The target was the nucleoid occlusion factor SlmA from Pseudomonadota: MTTLAHPDSAQEGASEESAPTTRCRILAVAERSFREIGYQKTTVADIAKTLKMSPANVYRFFDSKKAINEAVVERVTGEVEALIARIADAAGLTAEARLRQAIETLHRDTVERWAGYPRIHEMIEAAMGESWEVCRHHVDRIGAVFERIVRDGVRAGEFAAEDPAVAARCVQAAILRHTHPLMVSQLRQLPEPTLDQIIAFVLRGLRPGHPAAG

The starting binder was a nanobody, numbered sequentially along its chain: QLQLQESGPGLVKPSETLSLTCTVSGGSIKSFTYFWGWIRQPPGKGLEWIGDIIFLGITSYNPSLENRVTISVDTSKNQFSLKLSSVTAADTAVYYCARLVYDRDGEPNIVVRGQGTLVTVSS

In silico complex, binder last:
Amino acid sequence: MTTLAHPDSAQEGASEESAPTTRCRILAVAERSFREIGYQKTTVADIAKTLKMSPANVYRFFDSKKAINEAVVERVTGEVEALIARIADAAGLTAEARLRQAIETLHRDTVERWAGYPRIHEMIEAAMGESWEVCRHHVDRIGAVFERIVRDGVRAGEFAAEDPAVAARCVQAAILRHTHPLMVSQLRQLPEPTLDQIIAFVLRGLRPGHPAAG
Amino acid sequence: QLQLQESGPGLVKPSETLSLTCTVSGGSIKSFTYFWGWIRQPPGKGLEWIGDIIFLGITSYNPSLENRVTISVDTSKNQFSLKLSSVTAADTAVYYCARLVYDRDGEPNIVVRGQGTLVTVSS
């Protein structure tokens, strides 16, 4: 039985969910402000004002703006990880189809969340400098999803990879320009290789080694 | 502002199929990051997750219902649908469509929910 919670709903189940609802509201407002105004210009007081609460009340949940940013990054990356895991574990799809769809989904999520916001680099750079472990864990978890697809493909005879973990890291490296928040906004300046070209290259590299003589 | 609205019959006979549609407005059902879900609340009880679907057609269902439930998506109409077969009085509930997100522990959380529609299973 799966328990449900709603960030803005009252009393959807048991009586113990009010603190997570306030925390989620703080994170939602903070994420919007970091994206639209910029991390540097956003203050805890600004976040509190939007929520019609005191800054002291926000500090009961988060020690600092840095802690808020870390939690925003952690929530967003967790959502992305869950989405690509659903695709990676889909029944009835080939490993090739799952890998293609996982890459395309990761790209589209990055574009939809981050492209078009000139100050997004402030939030991302702050997370990389101040919350390195959250960023590293995200990279590792995405890599694990890709590795699982590669292993399934090897087991099914679709792929040939002597070291699936290394193969998964190669996939991650190959798609980086299309899946990293700081790089995806720069694709206009360097339009090639396109995502389709990269996916084709990756899949060709994963297929069993050689054509028959002929 | 993403908005969700349930539609479908409010009365269903026992042993028949309950069929509901959710119309999404203020956003696209093709958003890759969104889980489109169905939840229900029987009289006097808590919310129960029925299942969800992403725009690519990949579903996940509550194990207690999975042999009777089908969730589908129609991207051309910006809609997703629930079919629950072989209904009994125990399926009487307020049904909601929702946009869901999952945390790393695998728990679905409601981000946006429709107003809900009461479906009564009765002769």

All structures and effects on binding described here came from a prediction model, and none was measured in the laboratory.

The first step, I54V in CDR2, gave a variant expected to fall short of the starting design in binding SlmA. Ile54 had rested against target Leu83, and with valine the nanobody could no longer be placed reliably. Valine is only one carbon smaller, so this hydrophobic contact may have needed isoleucine's full reach. Ile54 stayed.

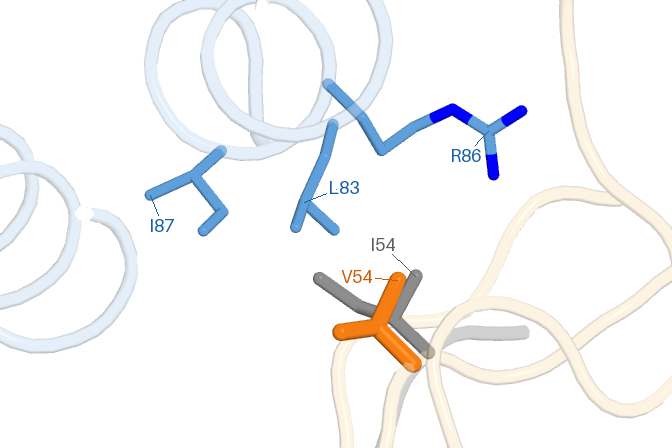
I54V beside target Leu83, Arg86 and Ile87, with the old side chain gray, the new one orange and target residues blue. Dashes in these pictures mark polar contacts in a single prediction; the description keeps to bonds found in a majority of the models.

Next came T33R in CDR1, and predicted binding rose sharply. Thr33 had simply leaned on target Asp109, whereas arginine formed a salt bridge with it and lay against target Arg113 despite their like charges. Binder Phe32 also gained contacts with target Leu83, Asp109 and Glu112. The charge pair and a better seated loop probably both contributed. This became the working design.

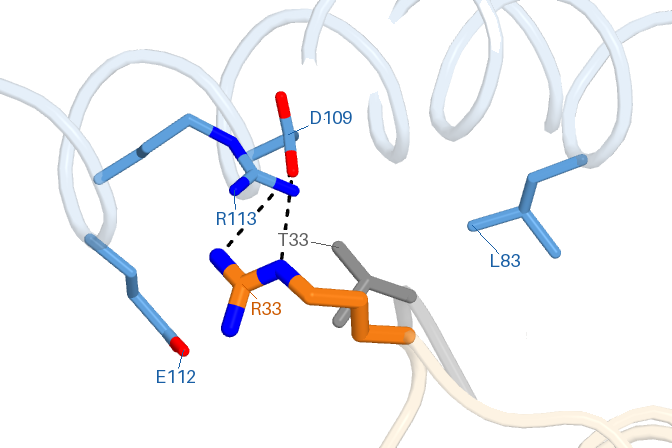
T33R with target Asp109, Glu112 and Arg113.

When F32K, Y102R and P108Y were introduced, the modelled complex was about as tight as before. Lys32 traded most of phenylalanine's broad packing for a salt bridge to target Glu104, keeping hold of Thr105. In CDR3, Arg102 replaced a loosely engaged tyrosine and approached the like charge of target Arg86, while Tyr108 lost proline's contact with target Leu4. The nanobody shifted and gained backbone hydrogen bonds at target Arg86 and Gly78, perhaps offsetting the losses. None was kept.

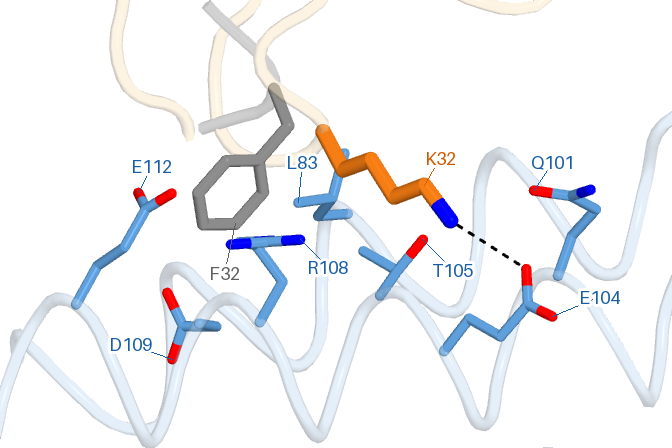
F32K with target Glu104, Thr105, Arg108 and their neighbors.

For F35Y, R104S and P108L together, the prediction was far worse. Binder Arg104 had made salt bridges to target Glu74 and Glu81 and a hydrogen bond to Thr77. In a shifted pose, serine hydrogen-bonded to target Gly78, Glu81 and Arg141 but offered no countercharge. Tyr35 swapped packing on target Leu83 for a hydrogen bond to its backbone, and Leu108 let go of target Leu4. The lost salt bridges were a plausible cause, though not an isolated one, and all three were discarded.

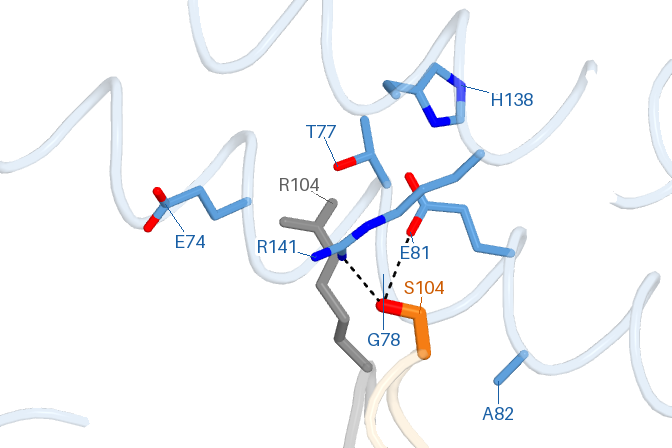
R104S with target Glu74, Thr77, Gly78, Glu81 and Arg141.

The replacement R33F had a strongly unfavorable computed effect on binding. Arg33 had paired with target Asp109 and lain along target Arg113, but with phenylalanine no dependable binding arrangement emerged. A rigid, uncharged ring presumably suited this charged patch poorly, and the working design kept arginine.

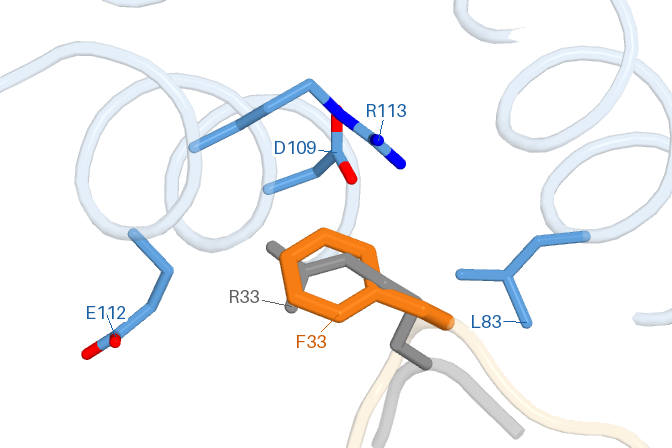
R33F with target Asp109, Glu112 and Arg113.

F32V seemed to enhance predicted affinity greatly. Valine gave up target Leu83 but still packed against Thr105, Arg108 and Asp109, and its backbone hydrogen-bonded to target Glu112. As the nanobody resettled, its Ser31 also bonded to Glu112, its Ile54 reached target Ile87 and its Phe55 met target Arg108. The smaller side chain apparently let CDR1 and CDR2 fit the helices better, even though binder Arg33 lost its salt bridge to Asp109. Val32 was carried forward.

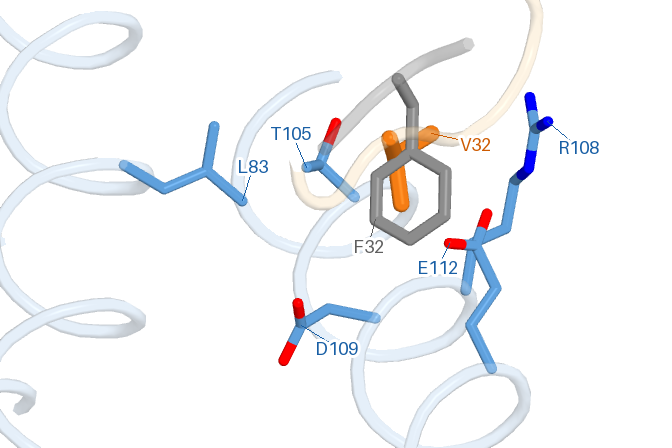
F32V with target Thr105, Arg108, Asp109 and Glu112.

Given S31I, F35Y and P108Q, the variant was expected roughly to equal the working design. Ile31 packed against target Glu112 where serine had hydrogen-bonded. Tyr35 kept phenylalanine's contacts with target Leu83 and Arg86 and added a bond to the Leu83 backbone, and Gln108 still touched target Leu4. The pose moved and picked up contacts at target Glu17, Gly78 and Glu81, but these brought no evident net benefit, and the set was left behind.

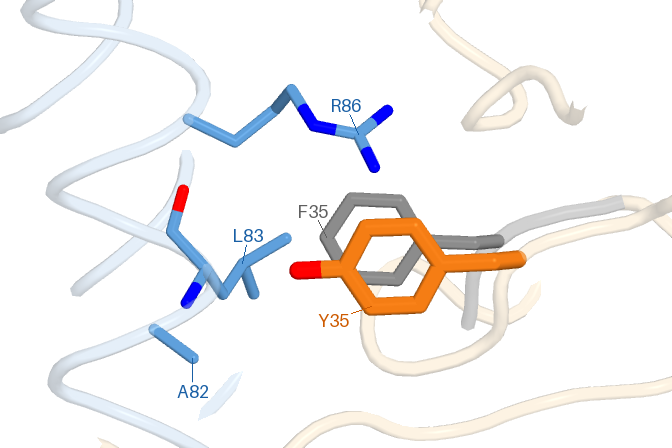
F35Y with target Ala82, Leu83 and Arg86.

The next step tried N109R in CDR3, and modelled binding held steady. Asn109 had no consistent partner, while arginine found a salt bridge with target Glu79 but also came near target Arg75. Attraction and repulsion may have cancelled, and asparagine remained.

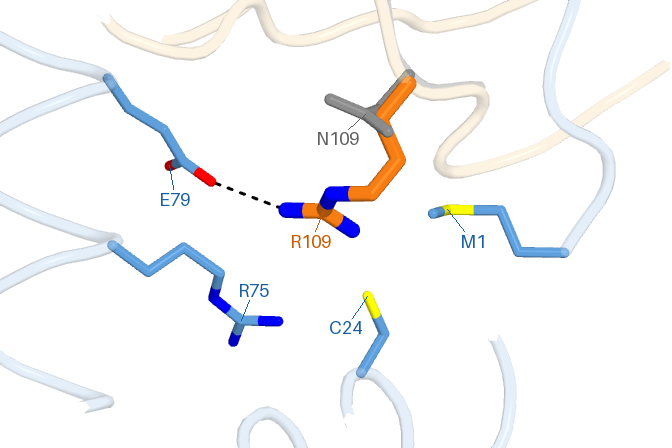
N109R with target Met1, Arg75 and Glu79.

When T59R, Y102N and R104K were introduced, the predicted complex was far weaker. Binder Thr59 and Tyr102 had only grazed the target around Arg86, whereas Arg104 had engaged target Glu74, Thr77 and Glu81. Lysine keeps the charge but lacks the broad guanidinium group that can serve several partners at once. That may have mattered, but the variant had no trustworthy pose to inspect and the other replacements could have shared the blame. None was retained.

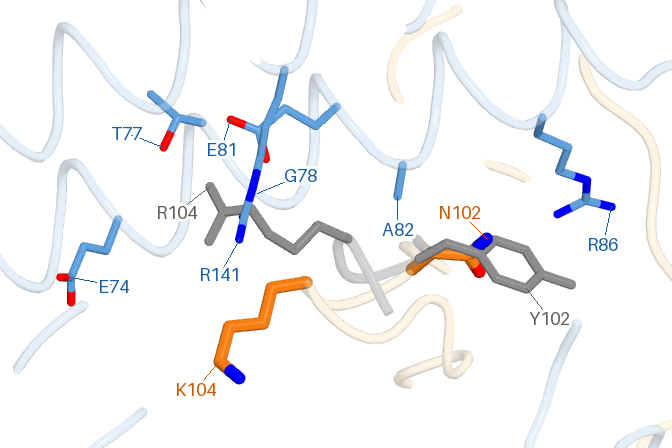
R104K and Y102N with target Glu74, Thr77, Glu81 and Arg86.

For S31I, T59P and Y102K, the computed verdict was better binding. Ile31 again exchanged a hydrogen bond for packing on target Glu112. Pro59, like threonine, only brushed target Arg86, and Lys102 put a like charge near that arginine. The gain may have come from the accompanying shift in pose, which brought binder Val32 against Glu112 and binder Ile54 against Arg86, and let the backbone of binder Ile58 hydrogen-bond to Arg86. No single replacement could be credited, and all three entered the working design.

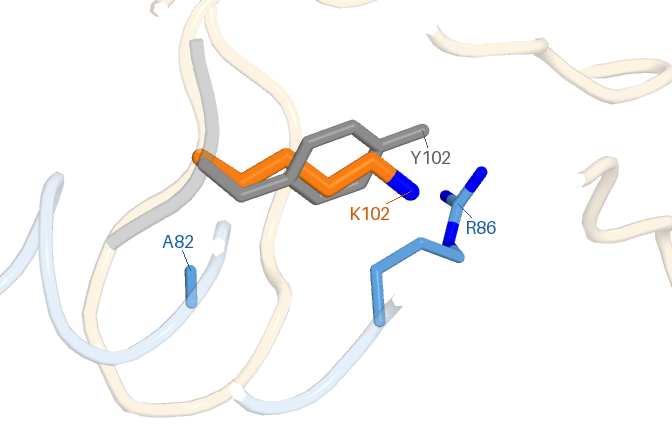
Y102K with target Ala82 and Arg86.

The effect of E107L in CDR3 was predicted to be neutral. Glu107 had made only glancing contact with target His6, and leucine found no lasting partner. The position seemed too peripheral for its charge to matter much, so glutamate stayed.

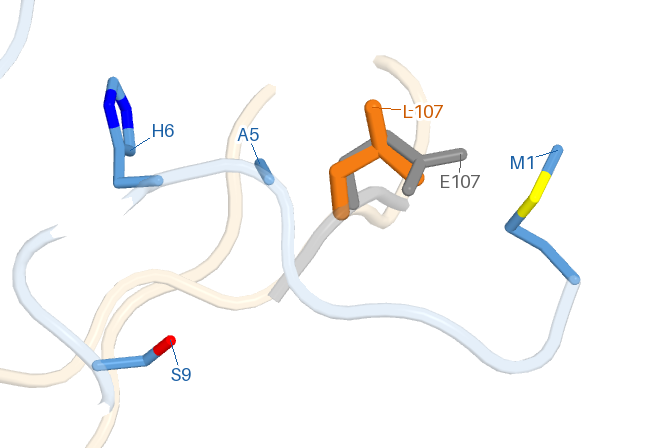
E107L with target Met1, Ala5, His6 and Ser9.

V32M, P59T and D103T appeared to diminish computed affinity severely. Met32 kept most of valine's contacts but lost target Asp109, while Thr59 and Thr103 remained as marginal as their predecessors. In CDR2, Leu56 came away from target Ile87 and Gln101, and Ser60 from target Arg86. New contacts with target Glu112, Thr2 and His6 evidently did not compensate. Either the longer methionine or the loss of proline could have loosened CDR2, though the step did not separate the three replacements, and all were dropped.

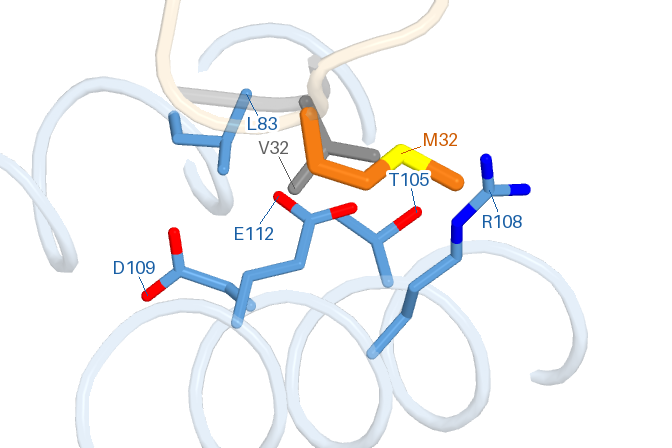
V32M with target Thr105, Arg108, Asp109 and Glu112.

With D103E, P108T and N109T, all in CDR3, the variant was expected to match the working design. Glu103 reached toward the like charge of target Glu79, Thr108 lost target Leu4, and Thr109 gave up contacts that asparagine had by then formed with target Met1 and Thr3. A new salt bridge from binder Arg33 to Glu79 and a backbone bond from binder Arg104 to target Gly78 may have balanced this. The working design was unchanged.

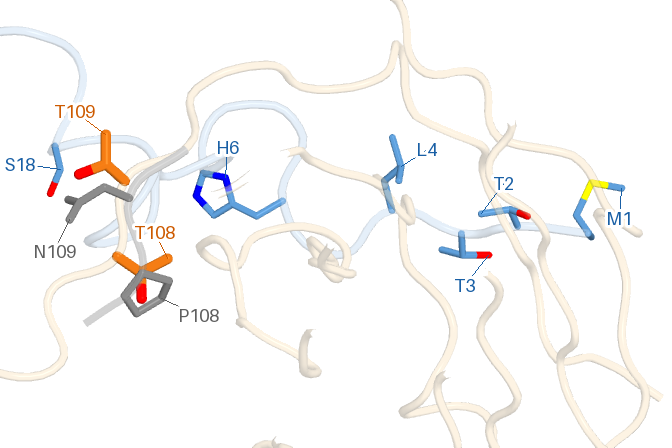
P108T and N109T with target Met1, Thr2, Thr3 and Leu4.

F55L was tried in CDR2, and binding stayed about level in the model. Phe55 had lain against target Arg108, which leucine scarcely reached in the altered pose. That suggested the ring's contact was dispensable, but with nothing gained, phenylalanine was kept.

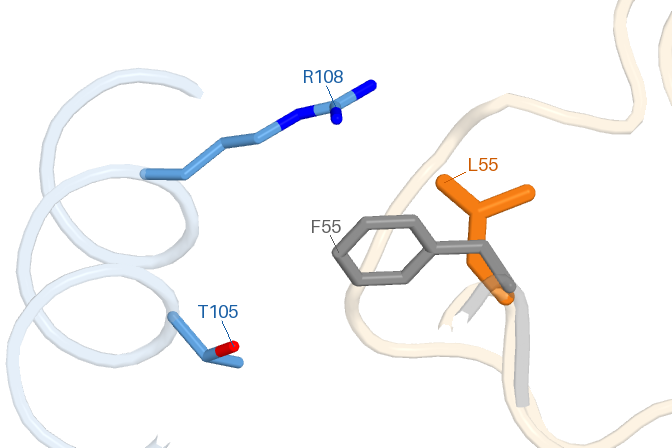
F55L with target Thr105 and Arg108.

When V32I, R33S and F35V were introduced into CDR1, the modelled complex was weaker. Ile32 preserved valine's contacts, but Ser33 no longer packed against target Arg113, and Val35 lost target Leu83 and hardly met Arg86. Binder Ile54 and Leu56 also parted from target Ile87, and binder Ser60 from Arg86. The two shortened side chains were the likelier culprits, although neither was tested alone. The set was rejected.

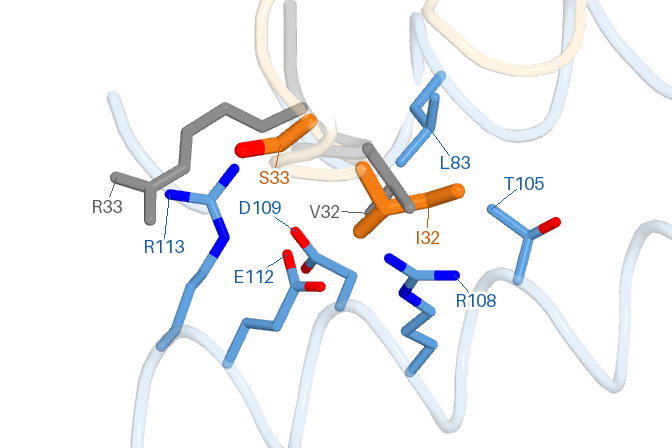
V32I and R33S with target Thr105, Asp109, Glu112 and Arg113.

For I31H, I54D and D103M, the predicted result was far worse. Binder Ile31 had packed against target Glu112 and binder Ile54 against target Leu83, Arg86 and Ile87, while Asp103 had only skimmed the surface. The variant could not be positioned with confidence, so its contacts offered no explanation. Putting a carboxylate into the largely hydrophobic site of residue 54 was a reasonable suspect, given the earlier setback with valine. These replacements were not adopted.

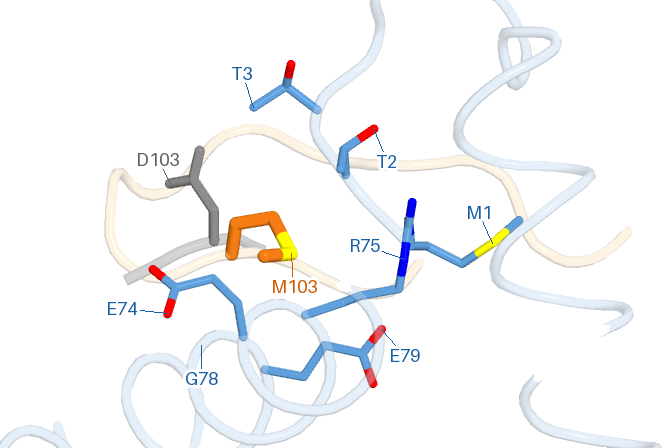
D103M with target Glu74, Arg75, Gly78 and Glu79.

The best design overall came from the tenth step, carried S31I, F32V, T33R, T59P and Y102K, and was predicted to bind far better than the start, with a confidently modelled interface: QLQLQESGPGLVKPSETLSLTCTVSGGSIKIVRYFWGWIRQPPGKGLEWIGDIIFLGIPSYNPSLENRVTISVDTSKNQFSLKLSSVTAADTAVYYCARLVKDRDGEPNIVVRGQGTLVTVSS

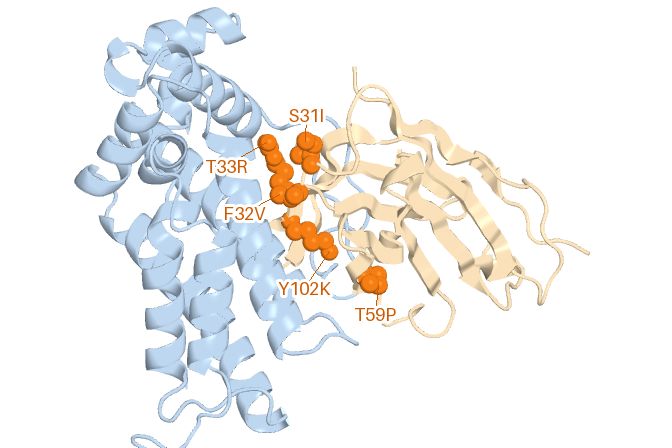
The whole final complex, with SlmA pale blue, the nanobody pale orange and the side chains that differ from the start as orange spheres.

Taken together, the predictions favored a CDR1 fitted closely to the target helix running through Thr105 to Arg113. The clearest preferences, each isolated by a single replacement, were compact valine over phenylalanine at binder position 32 and arginine over threonine or phenylalanine at 33, although Arg33's salt bridge did not persist. Ile31, Pro59 and Lys102 were favored only as a group.

Around target Leu83, Arg86 and Ile87, the favored binder kept substantial hydrophobic side chains in Phe35, Ile54, Leu56 and Ile58, with its Asp52 countering the charge of Arg86. In CDR3 it kept Arg104 between target Glu74 and Glu81. Both variants lacking that arginine fared far worse, though each carried other replacements. Binder Ile39, Leu47, Trp49 and Ile110 gathered around target Leu4 but were never varied, while binder positions 55 and 107 to 109 appeared tolerant of change.

The predictions argued against shortening binder Ile54 or placing phenylalanine at 33 and, less directly, against a charge at 54, small side chains at 33 and 35, or replacing Arg104. They also gave little reason to chase salt bridges for their own sake, since several new ones came with no net gain and one of the largest predicted improvements gave one up.